The target is an OmpH family outer membrane protein from a Flavobacteriales bacterium.

Target sequence: MKLFKKLFFFTLLLFTSFGTYAQKFAYVDSDYILTKIPDFVQAEEKINDFTEQWQSEIEAAYAEVDQMYRDYQSEQVLLTNEMKLKREEAIISKEKSVQSLQQKYFGKNGELYKKRQELIKPIQDRIFDAVQQLAANNKYSVIFDASSDLIMLYSNPDLDKSDKVLELMGY

Starting minibinder sequence: EKISDYFDDDGFELFIDILIKKIRKLLKKKDEDGDGDDERLHRLVRILAYAAEQTGDEEAEALLAEYAAR

Modelled complex:
Amino acid sequence: MKLFKKLFFFTLLLFTSFGTYAQKFAYVDSDYILTKIPDFVQAEEKINDFTEQWQSEIEAAYAEVDQMYRDYQSEQVLLTNEMKLKREEAIISKEKSVQSLQQKYFGKNGELYKKRQELIKPIQDRIFDAVQQLAANNKYSVIFDASSDLIMLYSNPDLDKSDKVLELMGY
Amino acid sequence: EKISDYFDDDGFELFIDILIKKIRKLLKKKDEDGDGDDERLHRLVRILAYAAEQTGDEEAEALLAEYAAR
């Protein structure tokens, strides 16, 4: 009896040891975290200011195209056919340059994208580093981002570690 | 690995949002006062049309259709 109970208890201890491999998960809300970082708020304001400035430049450039067209229309009776062609070519060239300016600012890999990379990406990298530290300190196997395209039909609020990430970042 | 860059690699969306706000403000003023900066309004709509063509932005396309119906 006593030997049989000791063997059973030792076998039970071995099984409980194998139960320690349960996965540990958390999630964060990266959009929420960003709103709590003053540097992000300031970066968004600067990006909006640049965008407004560049839009005003484009608007002014199109106003110049409109003026060139009005001047051409009013002077047309005084122009030779060769002069008319040159004026029309200049107007078309200016229109194309304004479209190129829009692409320079707002197109692929344009100035707005570069400003976002300069001002916002360092902040995102600091969030990432804090998330990595949280995972290492608490042995999380996965930390999800609730702000991503991931669909979470239910999440336990106790697993939301957004405020811990902010605390690790010094906020 | 670091958080992937999840910004679009262009900025037309923000540009379009600002244009739409300016156009709606001018349309409201025209509806209230009967006097608009019609040259500026037409110019902004022209700029929006180019941006919408580049992106397929649904809100921009809806505003362009609304303007055309006026």

All structures and effects on binding described here are computed predictions, not measurements.

Against the target, the L14A/L19F/Y50W form is predicted to perform far worse than the starting design, the initial baseline. In the baseline, the binder's first helix sets Leu14 against target Thr51 and Leu112, and Leu19 against target Gln55. Tyr50, on its second helix, lies against target Gln99 and Gln102 and hydrogen-bonds to Gln103. The variant has no reliable placement on the target, so the loss cannot be traced to any one replacement.

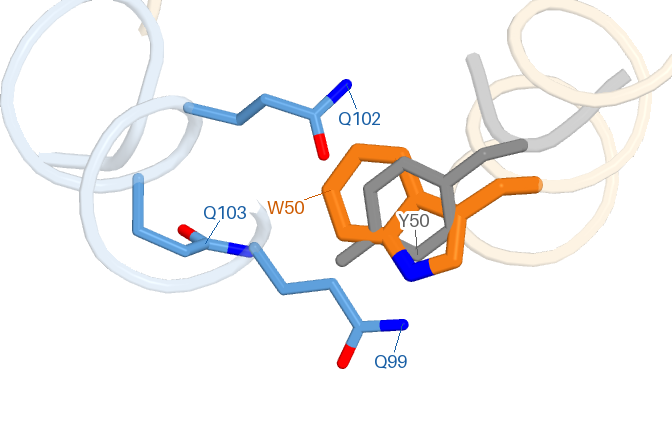
Y50W beside target Gln99, Gln102 and Gln103, with the old side chain in gray, the new one in orange and target residues in blue. In every panel, a dashed line is a polar contact in that particular model; the text counts only contacts that most of the models share.

Owing to D10W/F12N/R43N, the modelled complex weakens. Binder Arg43 forms a salt bridge with target Asp66, whereas Asn43 offers only a neutral hydrogen bond. Binder Asn12 still bonds to the backbone of target Phe106 but lacks the ring that covered Gln103, Phe106 and Gly107. Trp10, in the binder's N-terminal loop, only grazes the target. Both the lost charge pair and the lost packing may contribute.

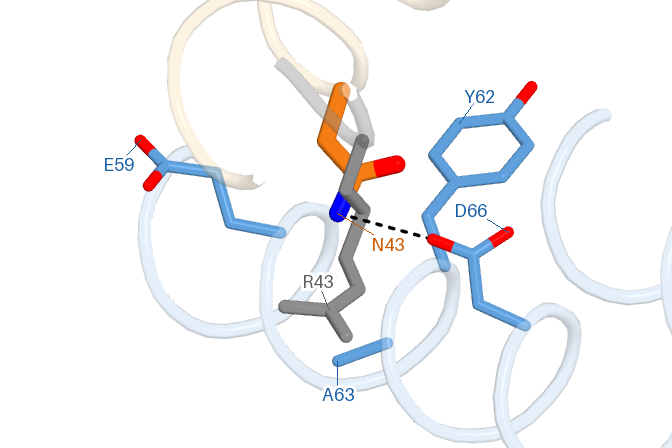
R43N with target Glu59, Tyr62, Ala63 and Asp66.

The E39Q/L44V/Q54R variant is expected to associate far less readily than the baseline. All of these positions lie on the binder's second helix. Gln39 gives up the salt bridge to target Arg70, and Arg54 loses the hydrogen bond to target Gln103, while Val44 still rests on target Glu59. The missing polar links are a plausible cause.

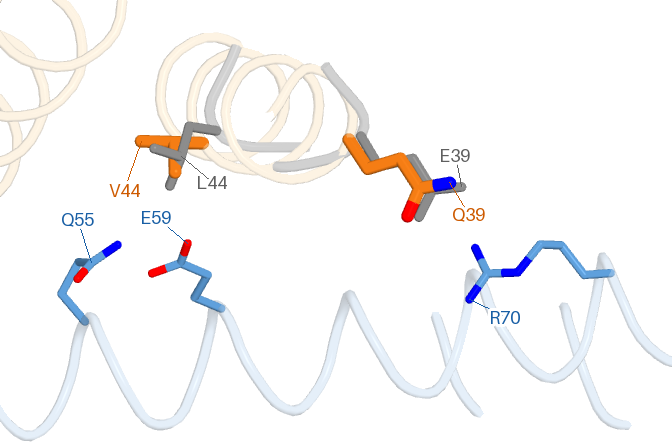
L44V and E39Q with target Gln55, Glu59 and Arg70.

The model suggests that G11Y/L14R/I47S leaves affinity lower than before. Binder Tyr11 gains packing around target Phe106 and Tyr113 but loses the backbone hydrogen bond that glycine made to Phe106. Binder Arg14 pairs with target Glu44, yet also approaches the like-charged Arg116. Small, polar Ser47 largely vacates the target surface at Ile58, Glu59 and Tyr62, which may outweigh the added contacts.

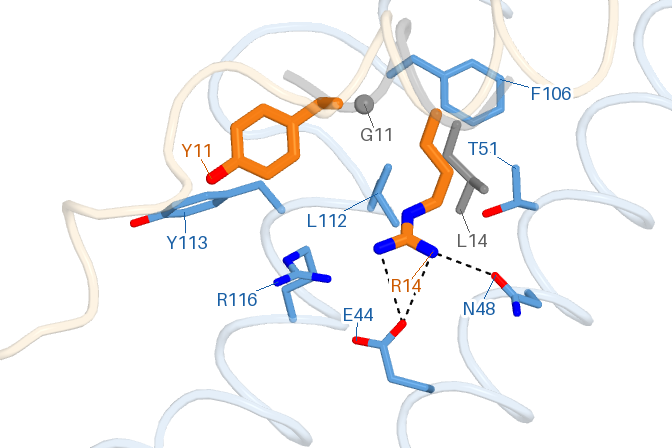
L14R and G11Y with target Glu44, Asn48, Thr51, Phe106, Leu112, Tyr113 and Arg116.

The D9H/F12L/R43Q form performs far worse than the baseline in the prediction, and the binder shifts on the target. Its His9 loses the packing on target Lys108 and Tyr113 and the backbone bond to Asn109. Binder Leu12 holds on to target Phe106 but not Gln103 or Gly107, and binder Gln43 has no salt bridge to target Asp66. Separate anchors thus appear to loosen together.

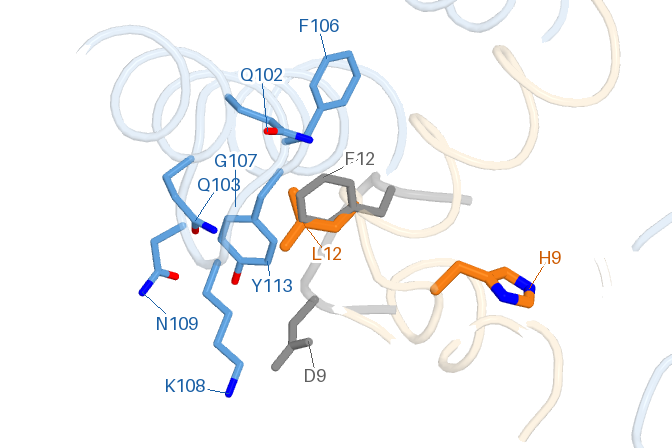
F12L and D9H with target Gln103, Phe106, Gly107, Lys108, Asn109 and Tyr113.

With E1R/F15W/L19H, the predicted complex holds about as well as before. Binder Trp15 preserves the phenylalanine's packing on target Gln55, Ile58 and Phe106 and adds a hydrogen bond to Gln102. Binder His19 hydrogen-bonds to target Gln55, while Arg1 has no lasting partner. The site seems to accept a larger ring at position 15, but the baseline is retained.

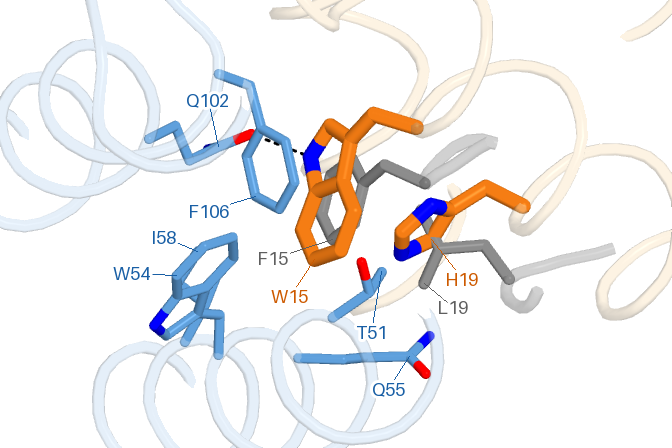
F15W and L19H with target Thr51, Gln55, Ile58, Gln102 and Phe106.

The E1R/K22L/Y50Q variant is computed to bind less readily than the baseline. Binder Gln50 hydrogen-bonds to target Tyr62 instead of covering Gln99 and Gln102, which suggests that a flexible amide substitutes poorly for a ring here. Binder Leu22 forfeits the lysine's salt bridge to target Glu52, and Arg1 makes only marginal contact.

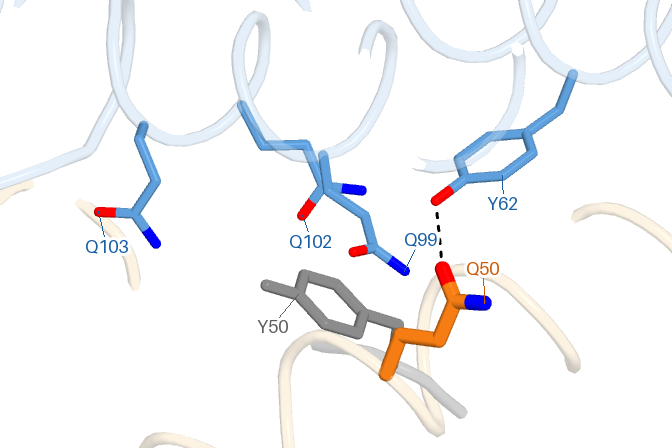
Y50Q with target Tyr62, Gln99, Gln102 and Gln103.

According to the model, F15Y/K22D/I47M leaves affinity higher than before, and this variant becomes the baseline. Binder Tyr15 keeps the ring packing on target Gln55, Ile58, Gln102 and Phe106 and adds a hydrogen bond to Gln102. Flexible Met47 covers the same target residues as isoleucine, perhaps with a better fit. Binder Asp22 loses the salt bridge to target Glu52, so that pair appears dispensable. Tryptophan at position 15 also bonded to Gln102 without a net gain, so the new bond cannot take sole credit.

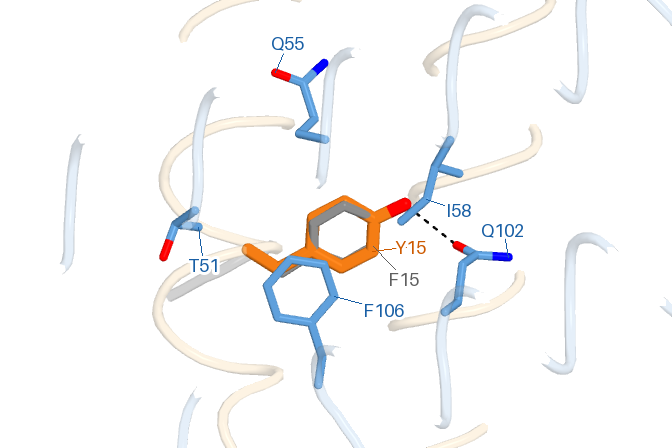
F15Y with target Thr51, Gln55, Ile58, Gln102 and Phe106.

Against the target, the L19Q/R43V/L44V form is expected to perform worse than the new baseline. Binder Val43 touches target Glu59 and Tyr62 but cannot pair with Asp66, and binder Gln19 mostly withdraws from target Gln55. Val44 maintains its contact with target Glu59. The missing salt bridge is again a likely factor.

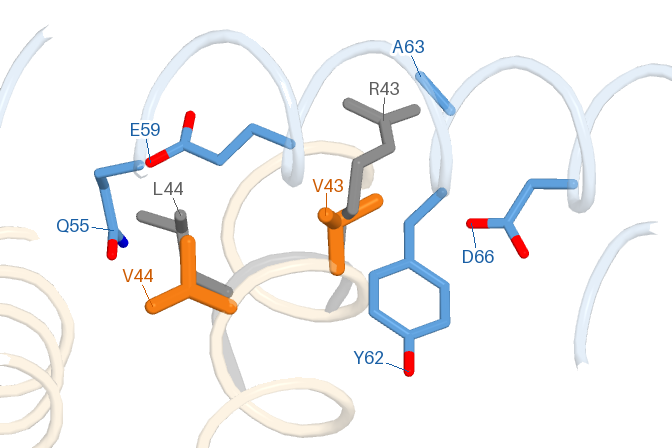
R43V and L44V with target Gln55, Glu59, Tyr62, Ala63 and Asp66.

Owing to Y6D/E39F/M47F, the predicted complex weakens greatly. Binder Phe39 lies against target Arg70 without the glutamate's complementary charge. Phe47 meets the same target residues as methionine, although a rigid ring may fit them less well. Binder Asp6 makes little contact, and the nearby Asp9 and Asp10 lose contacts with the target loop from Gly107 to Asn109.

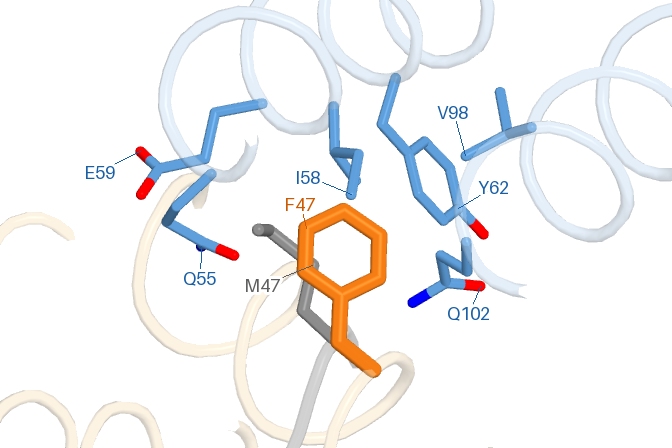
M47F with target Gln55, Ile58, Glu59, Tyr62, Val98 and Gln102.

The D8S/E13A/L14E variant is predicted to associate about as readily as the baseline, which is kept. Binder Glu14 gives up target Thr51 but stays on Leu112 and forms a salt bridge with Arg116, possibly an even trade. Binder Ser8 gains a backbone hydrogen bond to the same arginine. Position 13 has no persistent contact in either form.

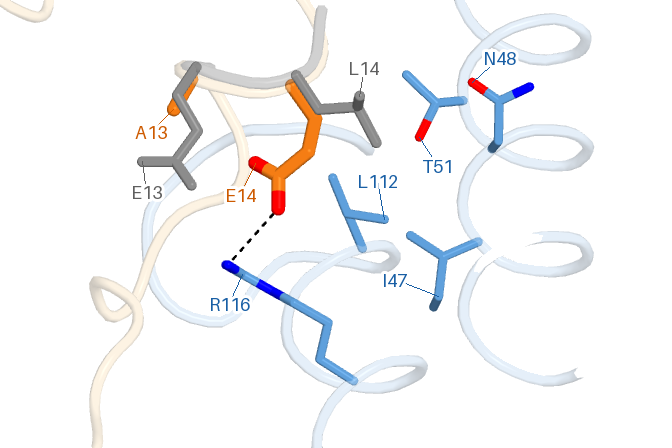
L14E and E13A with target Ile47, Asn48, Thr51, Leu112 and Arg116.

The model suggests that D8S/I18H/Y50F raises affinity, and these replacements are carried forward into the baseline. On the binder's first helix, Ile18 lay against target Thr51 and Gln55. His18 instead packs on Asn48, Thr51 and Glu52 and hydrogen-bonds to Asn48, which suits this polar patch. Binder Phe50 loses the tyrosine's hydrogen bonds but covers target Gln99, Gln102 and Gln103, suggesting that the ring matters more than the hydroxyl. Ser8 makes little contact, while binder Tyr6 gains a hydrogen bond to target Ser30. The individual contributions are not resolved.

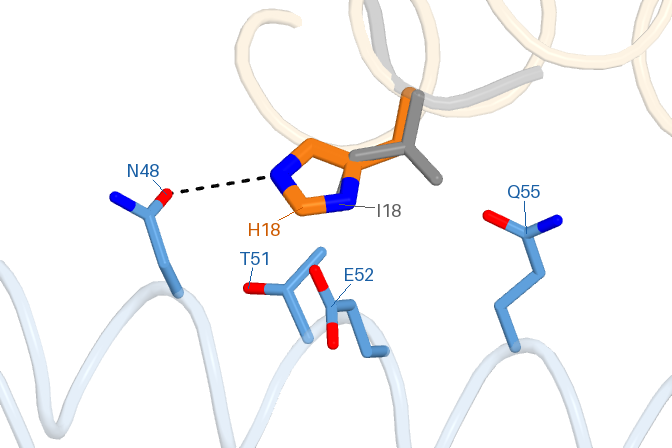
I18H with target Asn48, Thr51, Glu52 and Gln55.

The F7M/L14M/M47Q form is computed to perform worse than this baseline. Binder Gln47 retains target Ile58 and Tyr62 but loses Glu59, and its amide is probably a poorer match for the nonpolar parts of that surface. Binder Met14 moves from target Thr51 toward Ile47 and Asn48. Met7 still touches target Ile120 and adds Arg116, but binder Tyr6 loses its bond to target Ser30.

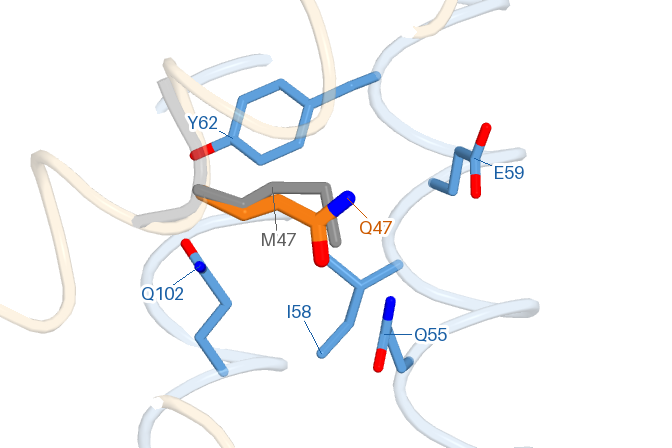
M47Q with target Gln55, Ile58, Glu59, Tyr62 and Gln102.

With S4K/L19Y/R43K, the modelled complex becomes much weaker. Binder Lys43 keeps the positive charge yet does not form the salt bridge to target Asp66, so the reach and shape of arginine may matter as well. Binder Tyr19 remains on target Gln55. A new salt bridge from binder Lys4 to target Asp125 does not rescue the design.

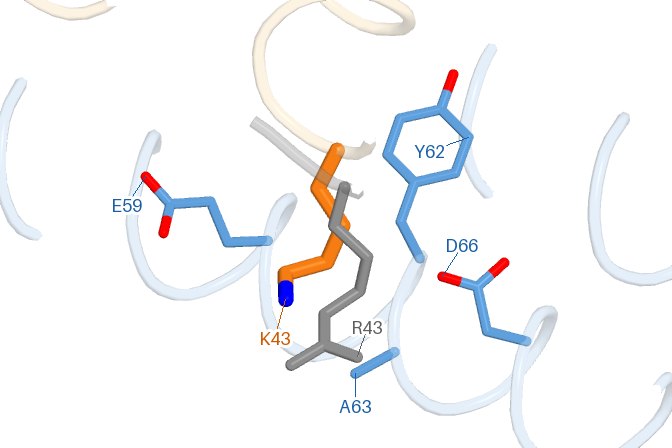
R43K with target Glu59, Tyr62, Ala63 and Asp66.

In the prediction, the F12M/R43E/F50V variant binds less readily than the baseline. Binder Glu43 places a negative charge next to target Asp66, presumably turning attraction into repulsion. Binder Met12 keeps only target Phe106 among its former partners, and the short Val50 no longer covers the target's glutamine patch.

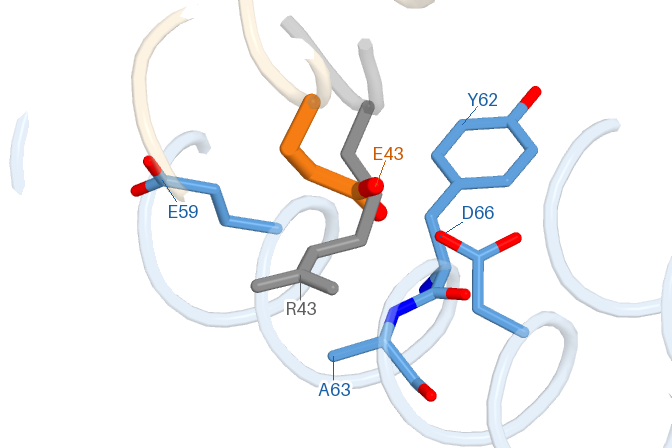
R43E with target Glu59, Tyr62, Ala63 and Asp66.

The model indicates that R43F/M47L/F50L leaves affinity far lower than before. Binder Phe43 packs on target Tyr62, Ala63 and Asp66 as arginine does, but without the salt bridge. Binder Leu47 keeps the methionine's packing partners, while Leu50 moves off target Gln102 and Gln103 toward Tyr62 and Val98. Nonpolar packing alone appears insufficient along this helix.

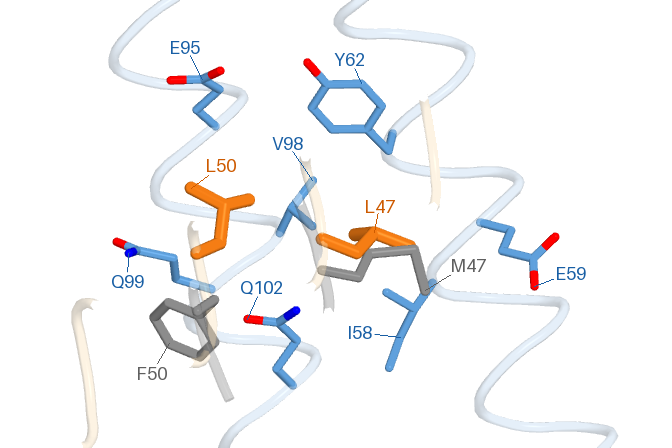
M47L and F50L with target Ile58, Glu59, Tyr62, Val98, Gln99 and Gln102.

Against the target, the F7M/L14M/H18V form is predicted to perform worse than the baseline. Binder Val18 cannot make the histidine's hydrogen bond to target Asn48, and both it and Met14 leave target Thr51. Binder Met7 has no stable contact where phenylalanine rested on target Ile120. Any of these losses could contribute.

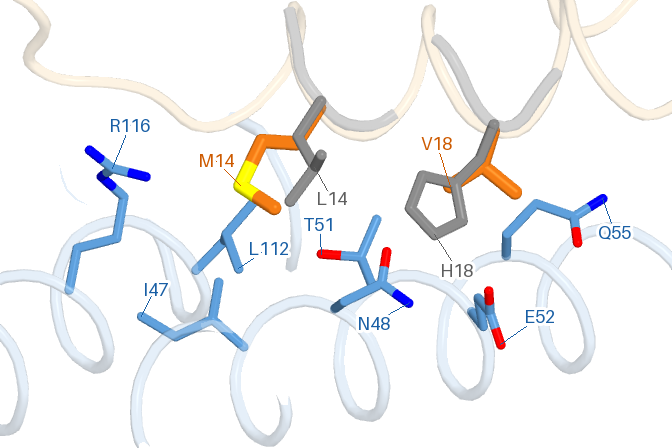
L14M and H18V with target Ile47, Asn48, Thr51, Glu52, Gln55 and Leu112.

The best design overall is the baseline set at the twelfth step, carrying D8S/F15Y/I18H/K22D/I47M/Y50F. It is predicted to bind far better than the starting design, with a confidently modelled interface.

Final sequence: EKISDYFSDDGFELYIDHLIKDIRKLLKKKDEDGDGDDERLHRLVRMLAFAAEQTGDEEAEALLAEYAAR

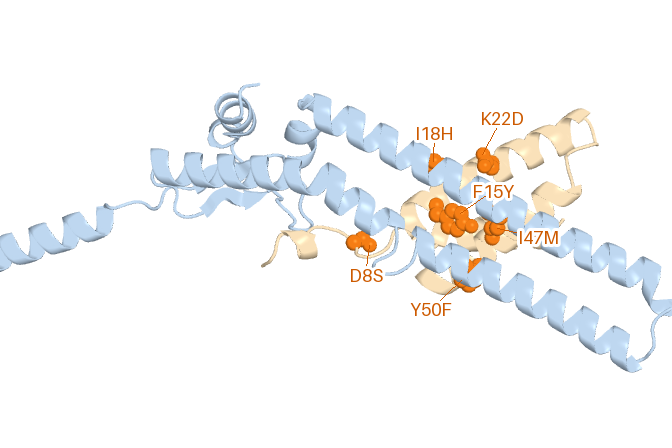
The whole final complex, with the target in pale blue, the binder in pale orange and side chains that differ from the start as orange spheres.

The predictions favor a binder that combines aromatic packing with precisely placed polar groups, although every step changes several positions and each preference is therefore an inference. On the binder's first helix, they favor phenylalanine at position 12 against target Phe106 and Gly107, tyrosine at 15 against target Ile58, Gln102 and Phe106, and histidine at 18 bonding to target Asn48. Leucine at 14 suits target Thr51 and Leu112, with glutamate apparently tolerated. In the preceding loop, Asp9 and Gly11 provide backbone bonds to target Asn109 and Phe106, and Phe7 rests on target Ile120.

On the second helix, the predictions favor arginine at position 43 opposite target Asp66, glutamate at 39 opposite target Arg70, methionine at 47 over target Ile58, Glu59 and Tyr62, and phenylalanine at 50 across target Gln99, Gln102 and Gln103. They argue against replacing Arg43, even with lysine, against removing the charge at 39 or the rings at 12 and 50, and against polar side chains at 47. New contacts elsewhere are not predicted to make up for those losses.